Designing a minibinder against a MarR family regulator

The target is a DNA-binding transcriptional regulator of the MarR family, from Sphingomonadaceae.

Target sequence: MSRKRAPTAETALEMAGSGPSERLTRNLDEVLAYQLRRAQEASFAAFAARVGEAGIWPGWYALLVVINDNPGINQRDLSHAVGRDKSTLTASLRELGKAGLIEKTRDEADQRSFRIALTAAGQRHLAELEFHADAHNKRLDRIIGSRNRTILLQMLRDLADNLSAE

The binder is a helical miniprotein of 78 residues, and it starts as: SEEERRRAAEAWKRSSREVREELDRKIRAALEAGDSERVDRAIELKLRAPDAFEAASGGSEETTLRIRREFMRAAARI

This is the structural model for those sequences.
Amino acid sequence: MSRKRAPTAETALEMAGSGPSERLTRNLDEVLAYQLRRAQEASFAAFAARVGEAGIWPGWYALLVVINDNPGINQRDLSHAVGRDKSTLTASLRELGKAGLIEKTRDEADQRSFRIALTAAGQRHLAELEFHADAHNKRLDRIIGSRNRTILLQMLRDLADNLSAE
Amino acid sequence: SEEERRRAAEAWKRSSREVREELDRKIRAALEAGDSERVDRAIELKLRAPDAFEAASGGSEETTLRIRREFMRAAARI
């Protein structure tokens, strides 16, 4: 029995980085859950790199879409629509305001409430984000192939729907 | 009548959405063409739509459809 020294987290990470299959000790190529996560991470990273060139933060996409679809929305309704708690949303809205992408106007019916809308810069930002999203999706389509795309989408929807069911 | 008010509210929601979606489509097409001036014109028109539909809120279906038609005609010129 060899001398037991637990590797530090840094040492274990270095070994994991030497080679994917070797550092993982088993063939994860055949593990569906692992491949789903790996594919999602790769897709998001490629999309984020593309939109980073345009100066777009991917985490704002859902906020920009909901505000675009509901001009004048208040923060309470926006929080509900995007599923974020109030403090996280407040920080995001502050950053969007500093970037000039949204504007707040006083609500005449409730002067302590604000109506939120996209500025012209916010409209352009969202349009450019969607343009890059379309390009990213076309790249995914080329990698997957058009024949496999329909089947893959159905399988992914089936997984999501059945795992969410009670 | 209550039925007339319900139809006007439904027309209002549908018309404002359709105008927004059409102008979003115009913005995208202009961006794909690399036509920055056309992007700006489409955004400028889109920014006017919420105020125009808000002013028609609670009004007749006819008023809402007229506003929709005006925006659609303006969008077609982009």
């Amino acid at each position: 029995m060899s001398r037991k020294r637990a590797p530090t987290a840094e040492t274990a990470l270095e070994m994991a980085g030497s080679g994917p299959s070797e550092r993982l000790t088993r063939n994860l190529d055949e593990v569906l859950a692992y491949q789903l996560r790996r594919a999602q991470e790769a897709s998001f990273a490629a999309f984020a790199a593309r939109v980073g060139e345009a100066g777009i933060w991917p985490g704002w996409y859902a906020l920009l879409v909901v505000i675009n679809d509901n001009p004048g929305i208040n923060q309470r309704d926006l929080s509900h629509a995007v599923g974020r708690d109030k403090s996280t949303l407040t920080a995001s809205l502050r950053e969007l305001g500093k970037a000039g992408l949204i504007e707040k106007t006083r609500d005449e019916a409730d002067q302590r409430s604000f109506r939120i809308a996209l500025t012209a810069a916010g409209q352009r930002h969202l349009a450019e984000l969607e343009f890059h999203a379309d390009a990213h999706n076309k790249r995914l389509d080329r990698i997957i192939g058009s024949r496999n795309r329909t089947i893959l989408l159905q399988m992914l929807r089936d997984l999501a729907d059945n795992l969410s069911a009670e | 009548s209550e039925e007339e008010r319900r139809r006007a509210a439904e027309a209002w929601k549908r018309s404002s959405r359709e105008v927004r979606e059409e102008l979003d489509r115009k913005i995208r097409a202009a961006l794909e063409a690399g036509d920055s001036e056309r992007v700006d014109r489409a955004i400028e028109l889109k920014l006017r739509a919420p105020d125009a539909f808000e002013a028609a809120s609670g009004g007749s279906e006819e008023t809402t459809l007229r506003i929709r038609r005006e925006f659609m005609r303006a969008a077609a010129r982009i």

The site on the target includes a helix face running from Ala120 to Phe131, a patch around Asn68, Asp69 and Pro71, and neighbouring strands. All structures and outcomes here come from computation, and none is measured in an experiment. Each variant is built on the running best, which at first is the starting design.

What happens with L31Y and D40A together? The binder's Leu31, on its first helix, rests against target Ala127, Glu128 and Phe131. Its Asp40, on the second helix, forms a salt bridge with target Arg124.

Prediction: The modelled interaction gets much weaker, and no reliable bound arrangement emerges. Alanine cannot keep the salt bridge, a plausible cause, but this pair alone cannot tell us which mutation is responsible.

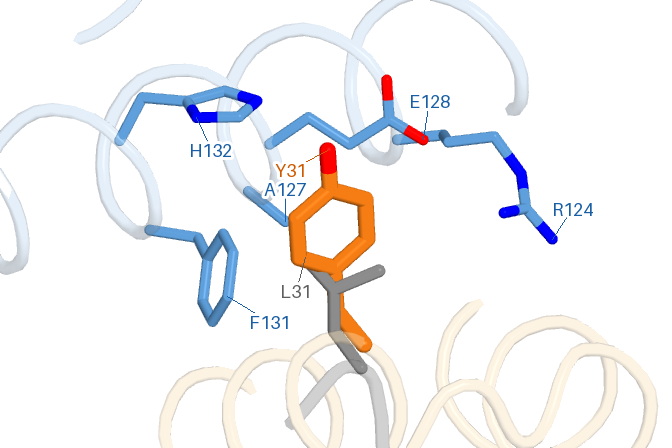
L31Y overlaid on the earlier pose, with the old side chain gray, the new one orange, and target residues including Ala127, Glu128 and Phe131 blue. Throughout, dashed lines are the polar contacts of just the one model drawn; a bond that most other predictions lack is treated as absent in the text.

How about S36Q with K46N, both on the second helix? Binder Ser36 only grazes target Arg124, while Lys46 hydrogen-bonds to target Asn68 and Gln123 and lies against the latter.

Prediction: A far weaker modelled interaction results, with the binder's placement uncertain. Asparagine may be too short to reach both of lysine's partners, though S36Q could contribute.

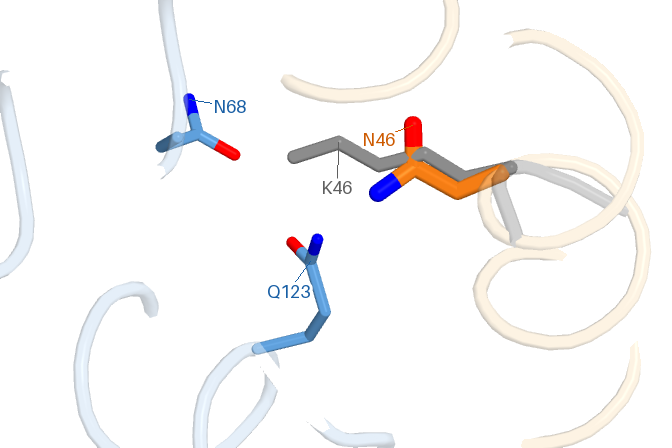
K46N overlaid on the earlier pose, beside target Asn68 and Gln123.

What if two second-helix charges are reversed, with D40R and D51R? Binder Asp40 pairs with target Arg124, and Asp51 has no lasting contact with the target.

Prediction: The modelled interaction weakens sharply, leaving no trustworthy complex. Arginine at 40 would face another arginine, so repulsion is a likely part of the cost.

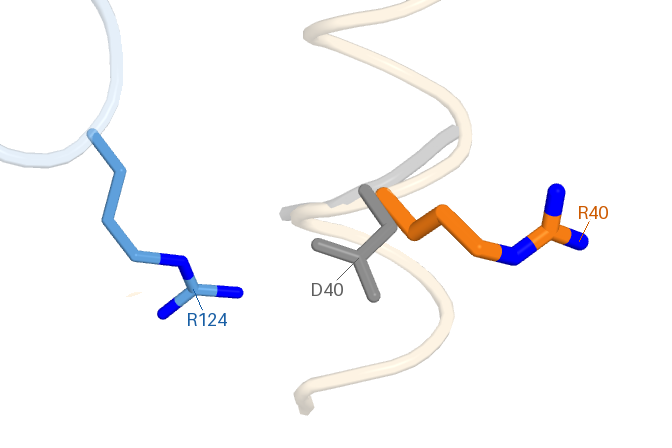
D40R overlaid on the earlier pose, beside target Arg124.

And D40N alone? It keeps roughly the shape of the binder aspartate that pairs with target Arg124, but removes the charge.

Prediction: Here too the modelled interaction gets much weaker, and the binder finds no dependable position. Because this mutation stands alone, it suggests that the negative charge itself matters at 40.

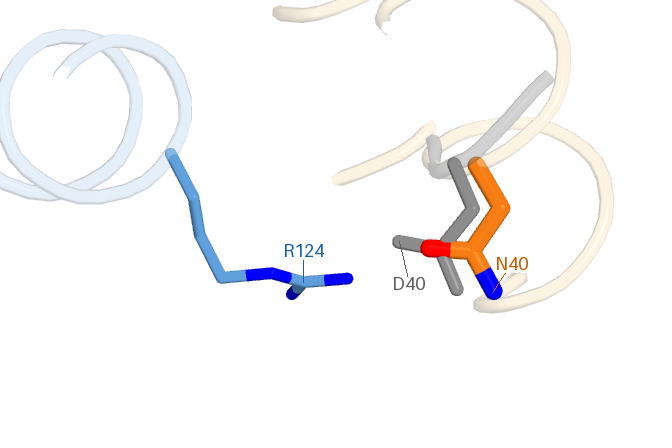
D40N and target Arg124, shown in the earlier pose.

What do R20N and I43W do? The binder's Arg20, on the first helix, touches target Asn68 and forms a salt bridge with Asp69. Its Ile43, on the second, nestles against target Ala120, Gln123 and Arg124.

Prediction: They greatly weaken the modelled interaction, and where the binder sits becomes uncertain. A lost charge pair, crowding by tryptophan, or both could explain it.

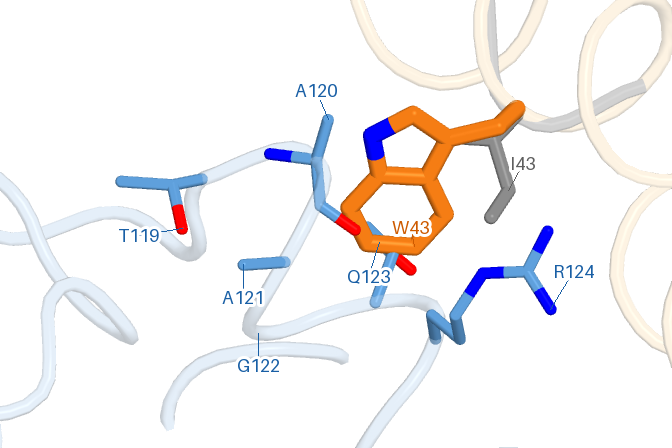
I43W overlaid on the earlier pose, near target Ala120, Gln123 and Arg124.

What if I43W comes with D24S instead? Binder Ile43 sits against the target helix, and Asp24, on the binder's first helix, hydrogen-bonds to target Asn68.

Prediction: The modelled interaction is again far weaker, without a credible bound structure. Suspicion falls on the shared tryptophan, but the shorter serine may also lose the hydrogen bond.

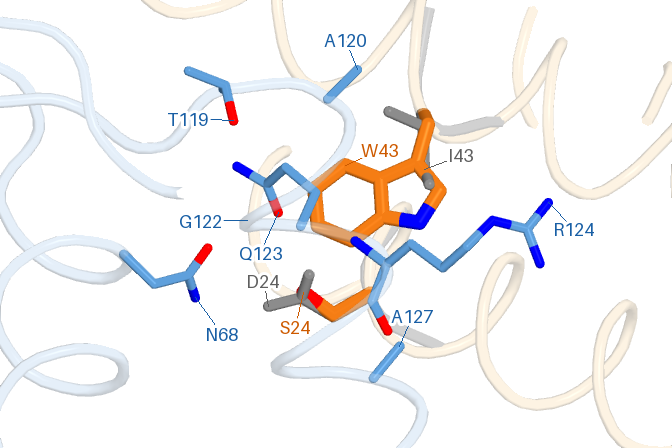
I43W and D24S overlaid on the earlier pose, near target Asn68, Ala120, Gln123 and Arg124.

How does R20K fare with L31M? Binder Arg20 meets target Asn68 and Asp69, and Leu31 meets target Ala127, Glu128 and Phe131.

Prediction: The modelled interaction is essentially unchanged, so the starting design remains the running best. Lysine keeps the contacts and the salt bridge to Asp69, and methionine covers the same three residues as leucine. Preserving charge and hydrophobic character seems sufficient here.

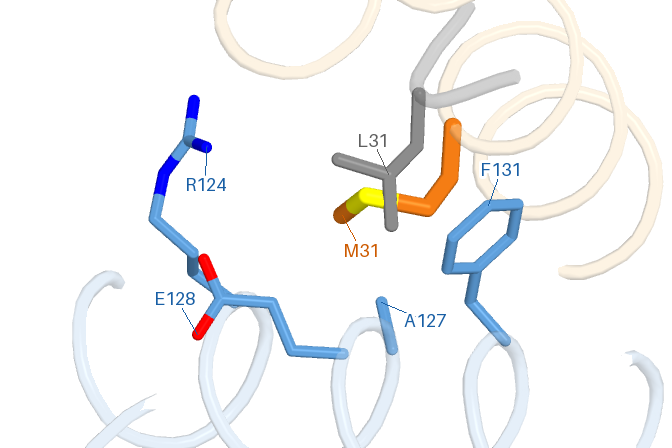
L31M with target Arg124, Ala127, Glu128 and Phe131.

What about two aromatic rings, through D40W and I43F? Binder Asp40 is paired with target Arg124, and Ile43 touches that same arginine along with target Ala120 and Gln123.

Prediction: The modelled interaction becomes much weaker, with no convincing placement for the binder. Losing the charge at 40 could suffice, so any cost of phenylalanine at 43 remains unclear.

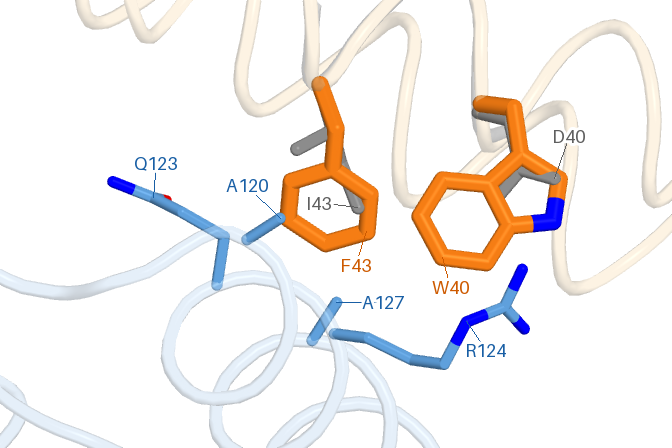
I43F and D40W overlaid on the earlier pose, near target Ala120, Gln123, Arg124 and Ala127.

What would you expect from L31Y with S57R? Binder Leu31 lies against target Ala127, Glu128 and Phe131, while Ser57, in a binder loop, makes no consistent contact.

Prediction: The modelled interaction gets stronger, and both mutations enter the running best. Tyr31 leans on target Glu128 and Phe131, Arg57 finds no regular partner, and binder Asp24 now sits near the like-charged target Asp69. Aromatic packing against Phe131 may help, but the contacts do not clearly explain the gain. The earlier loss with L31Y now looks more attributable to D40A.

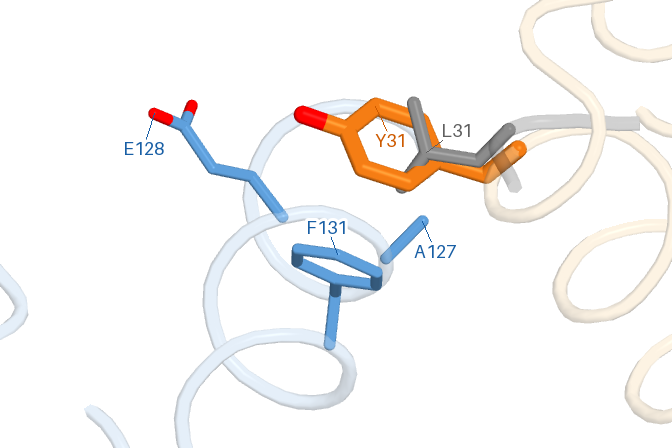
L31Y with target Ala127, Glu128 and Phe131.

What does P50R do by itself? Binder Pro50, on the second helix, rests on target Pro71.

Prediction: It strengthens the modelled interaction and joins the running best. Arg50 still touches Pro71, and adds a salt bridge to target Glu103 and a hydrogen bond to the backbone of target Leu118, which probably explains the gain. Elsewhere, binder Arg28 switches from target Glu130 to Asp134, and binder Glu54 pairs with target Arg115, which the like-charged binder Arg57 also approaches.

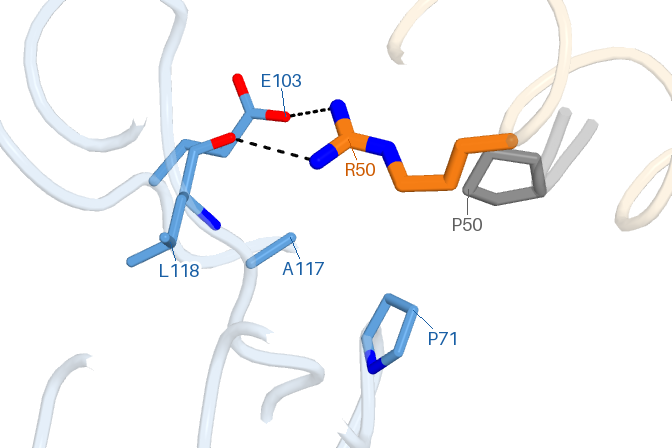
P50R with target Pro71, Glu103, Ala117 and Leu118.

And R28E, on the first helix? Binder Arg28 currently forms a salt bridge with target Asp134.

Prediction: A much weaker modelled interaction follows, and the bound arrangement is in doubt. Glutamate is probably repelled by the acidic target residues Glu130 and Asp134.

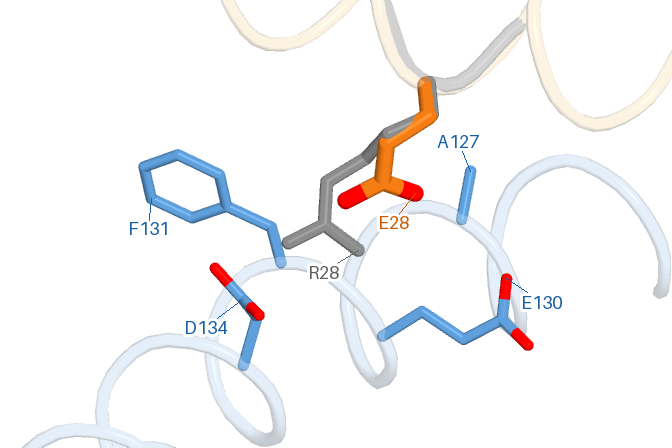
R28E overlaid on the earlier pose, near target Ala127, Glu130, Phe131 and Asp134.

How do K46S and L47F fare together? Binder Lys46 hydrogen-bonds to target Asn68 and Gln123, and its second-helix neighbour Leu47 lies against target Ala120.

Prediction: The modelled interaction is far weaker, and the structure of the complex cannot be trusted. As with asparagine, a short side chain at 46 may miss lysine's partners, though the bulkier phenylalanine could share the blame.

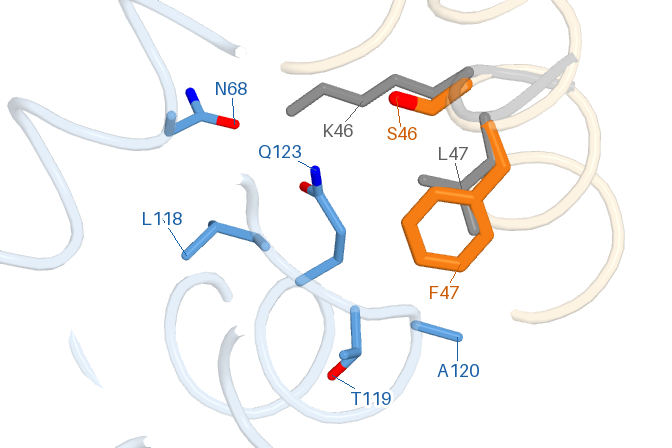
L47F and K46S overlaid on the earlier pose, near target Asn68, Ala120 and Gln123.

What follows from E32A with E54W? The binder's Glu32, on the first helix, touches target Phe131 near the like-charged Asp134. Its Glu54, on the second, forms a salt bridge with target Arg115.

Prediction: A stronger modelled interaction carries both into the running best. Ala32 still touches Phe131, and Trp54 lies against Arg115. Binder Arg28 returns from target Asp134 to Glu130, binder Tyr31 reaches target Ala127, and binder Arg57 no longer sits close to Arg115. Reduced repulsion and tryptophan's broad surface may both help, but their shares cannot be separated.

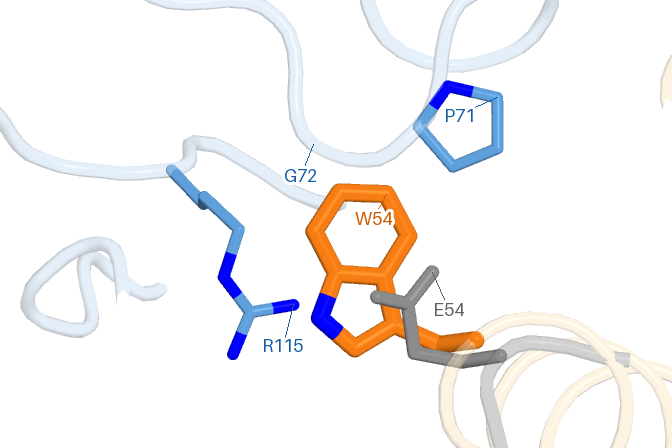
E54W with target Pro71, Gly72 and Arg115.

What about R20Y with D24A? Binder Arg20 now hydrogen-bonds to the backbone of target Asn68 and Asp69 and touches Asp69 and Pro71. Binder Asp24 hydrogen-bonds to Asn68, close to the negative Asp69.

Prediction: The modelled interaction gets weaker. Tyr20 keeps only the Pro71 contact, and Ala24 merely brushes Asn68. Binder Arg17 and Lys46 gain hydrogen bonds to target Asn70 and the Asn68 backbone respectively, and binder Arg57 pairs with target Asp107, but these apparently do not repay the lost hydrogen bonds.

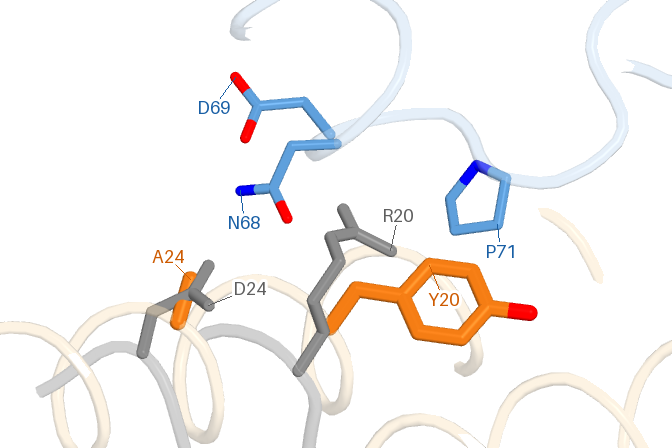
R20Y and D24A with target Asn68, Asp69 and Pro71.

What happens with R28H and D40W? Binder Arg28 forms a salt bridge with target Glu130, as binder Asp40 does with target Arg124.

Prediction: They make the modelled interaction much weaker. His28 rests on target Ala127 and Glu130, and Trp40 on target Ala120 and Arg124, while binder Tyr31 loses Ala127. Packing seems a poor substitute for the two salt bridges.

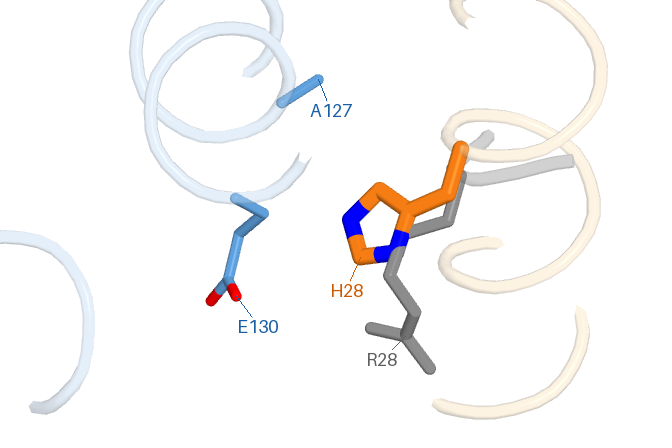
R28H with target Ala127 and Glu130.

The best design overall carries L31Y, E32A, P50R, E54W and S57R. Its modelled interaction is much stronger than that of the starting design, and its interface is predicted with confidence.

Final sequence: SEEERRRAAEAWKRSSREVREELDRKIRAAYAAGDSERVDRAIELKLRARDAFWAARGGSEETTLRIRREFMRAAARI

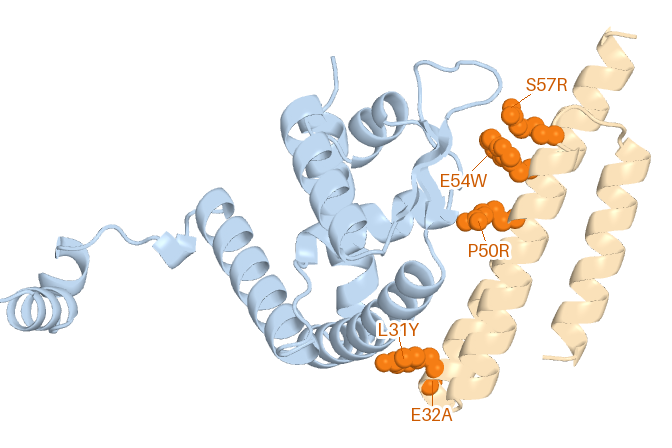
The whole final complex, with the target pale blue, the binder pale orange, and side chains that differ from the start as orange spheres.

So what does this target want from a binder? The predictions favor complementary charges at three binder positions, each tested alone: aspartate at 40 for target Arg124, arginine at 28 for target Glu130 or Asp134, and arginine at 50 for target Glu103 and the Leu118 backbone.

Less certainly, since the evidence comes from paired mutations, they favor long, positive side chains at binder positions 20 and 46 and aspartate at 24, all around target Asn68. For packing, they favor binder Ile43 and Leu47 against target Ala120, binder Tyr31 and a small, neutral Ala32 against target Phe131, and binder Trp54 against target Arg115. They argue most clearly against removing the charge at 40 or reversing it at 28, and more tentatively against aromatic bulk at 43 or a short side chain at 46.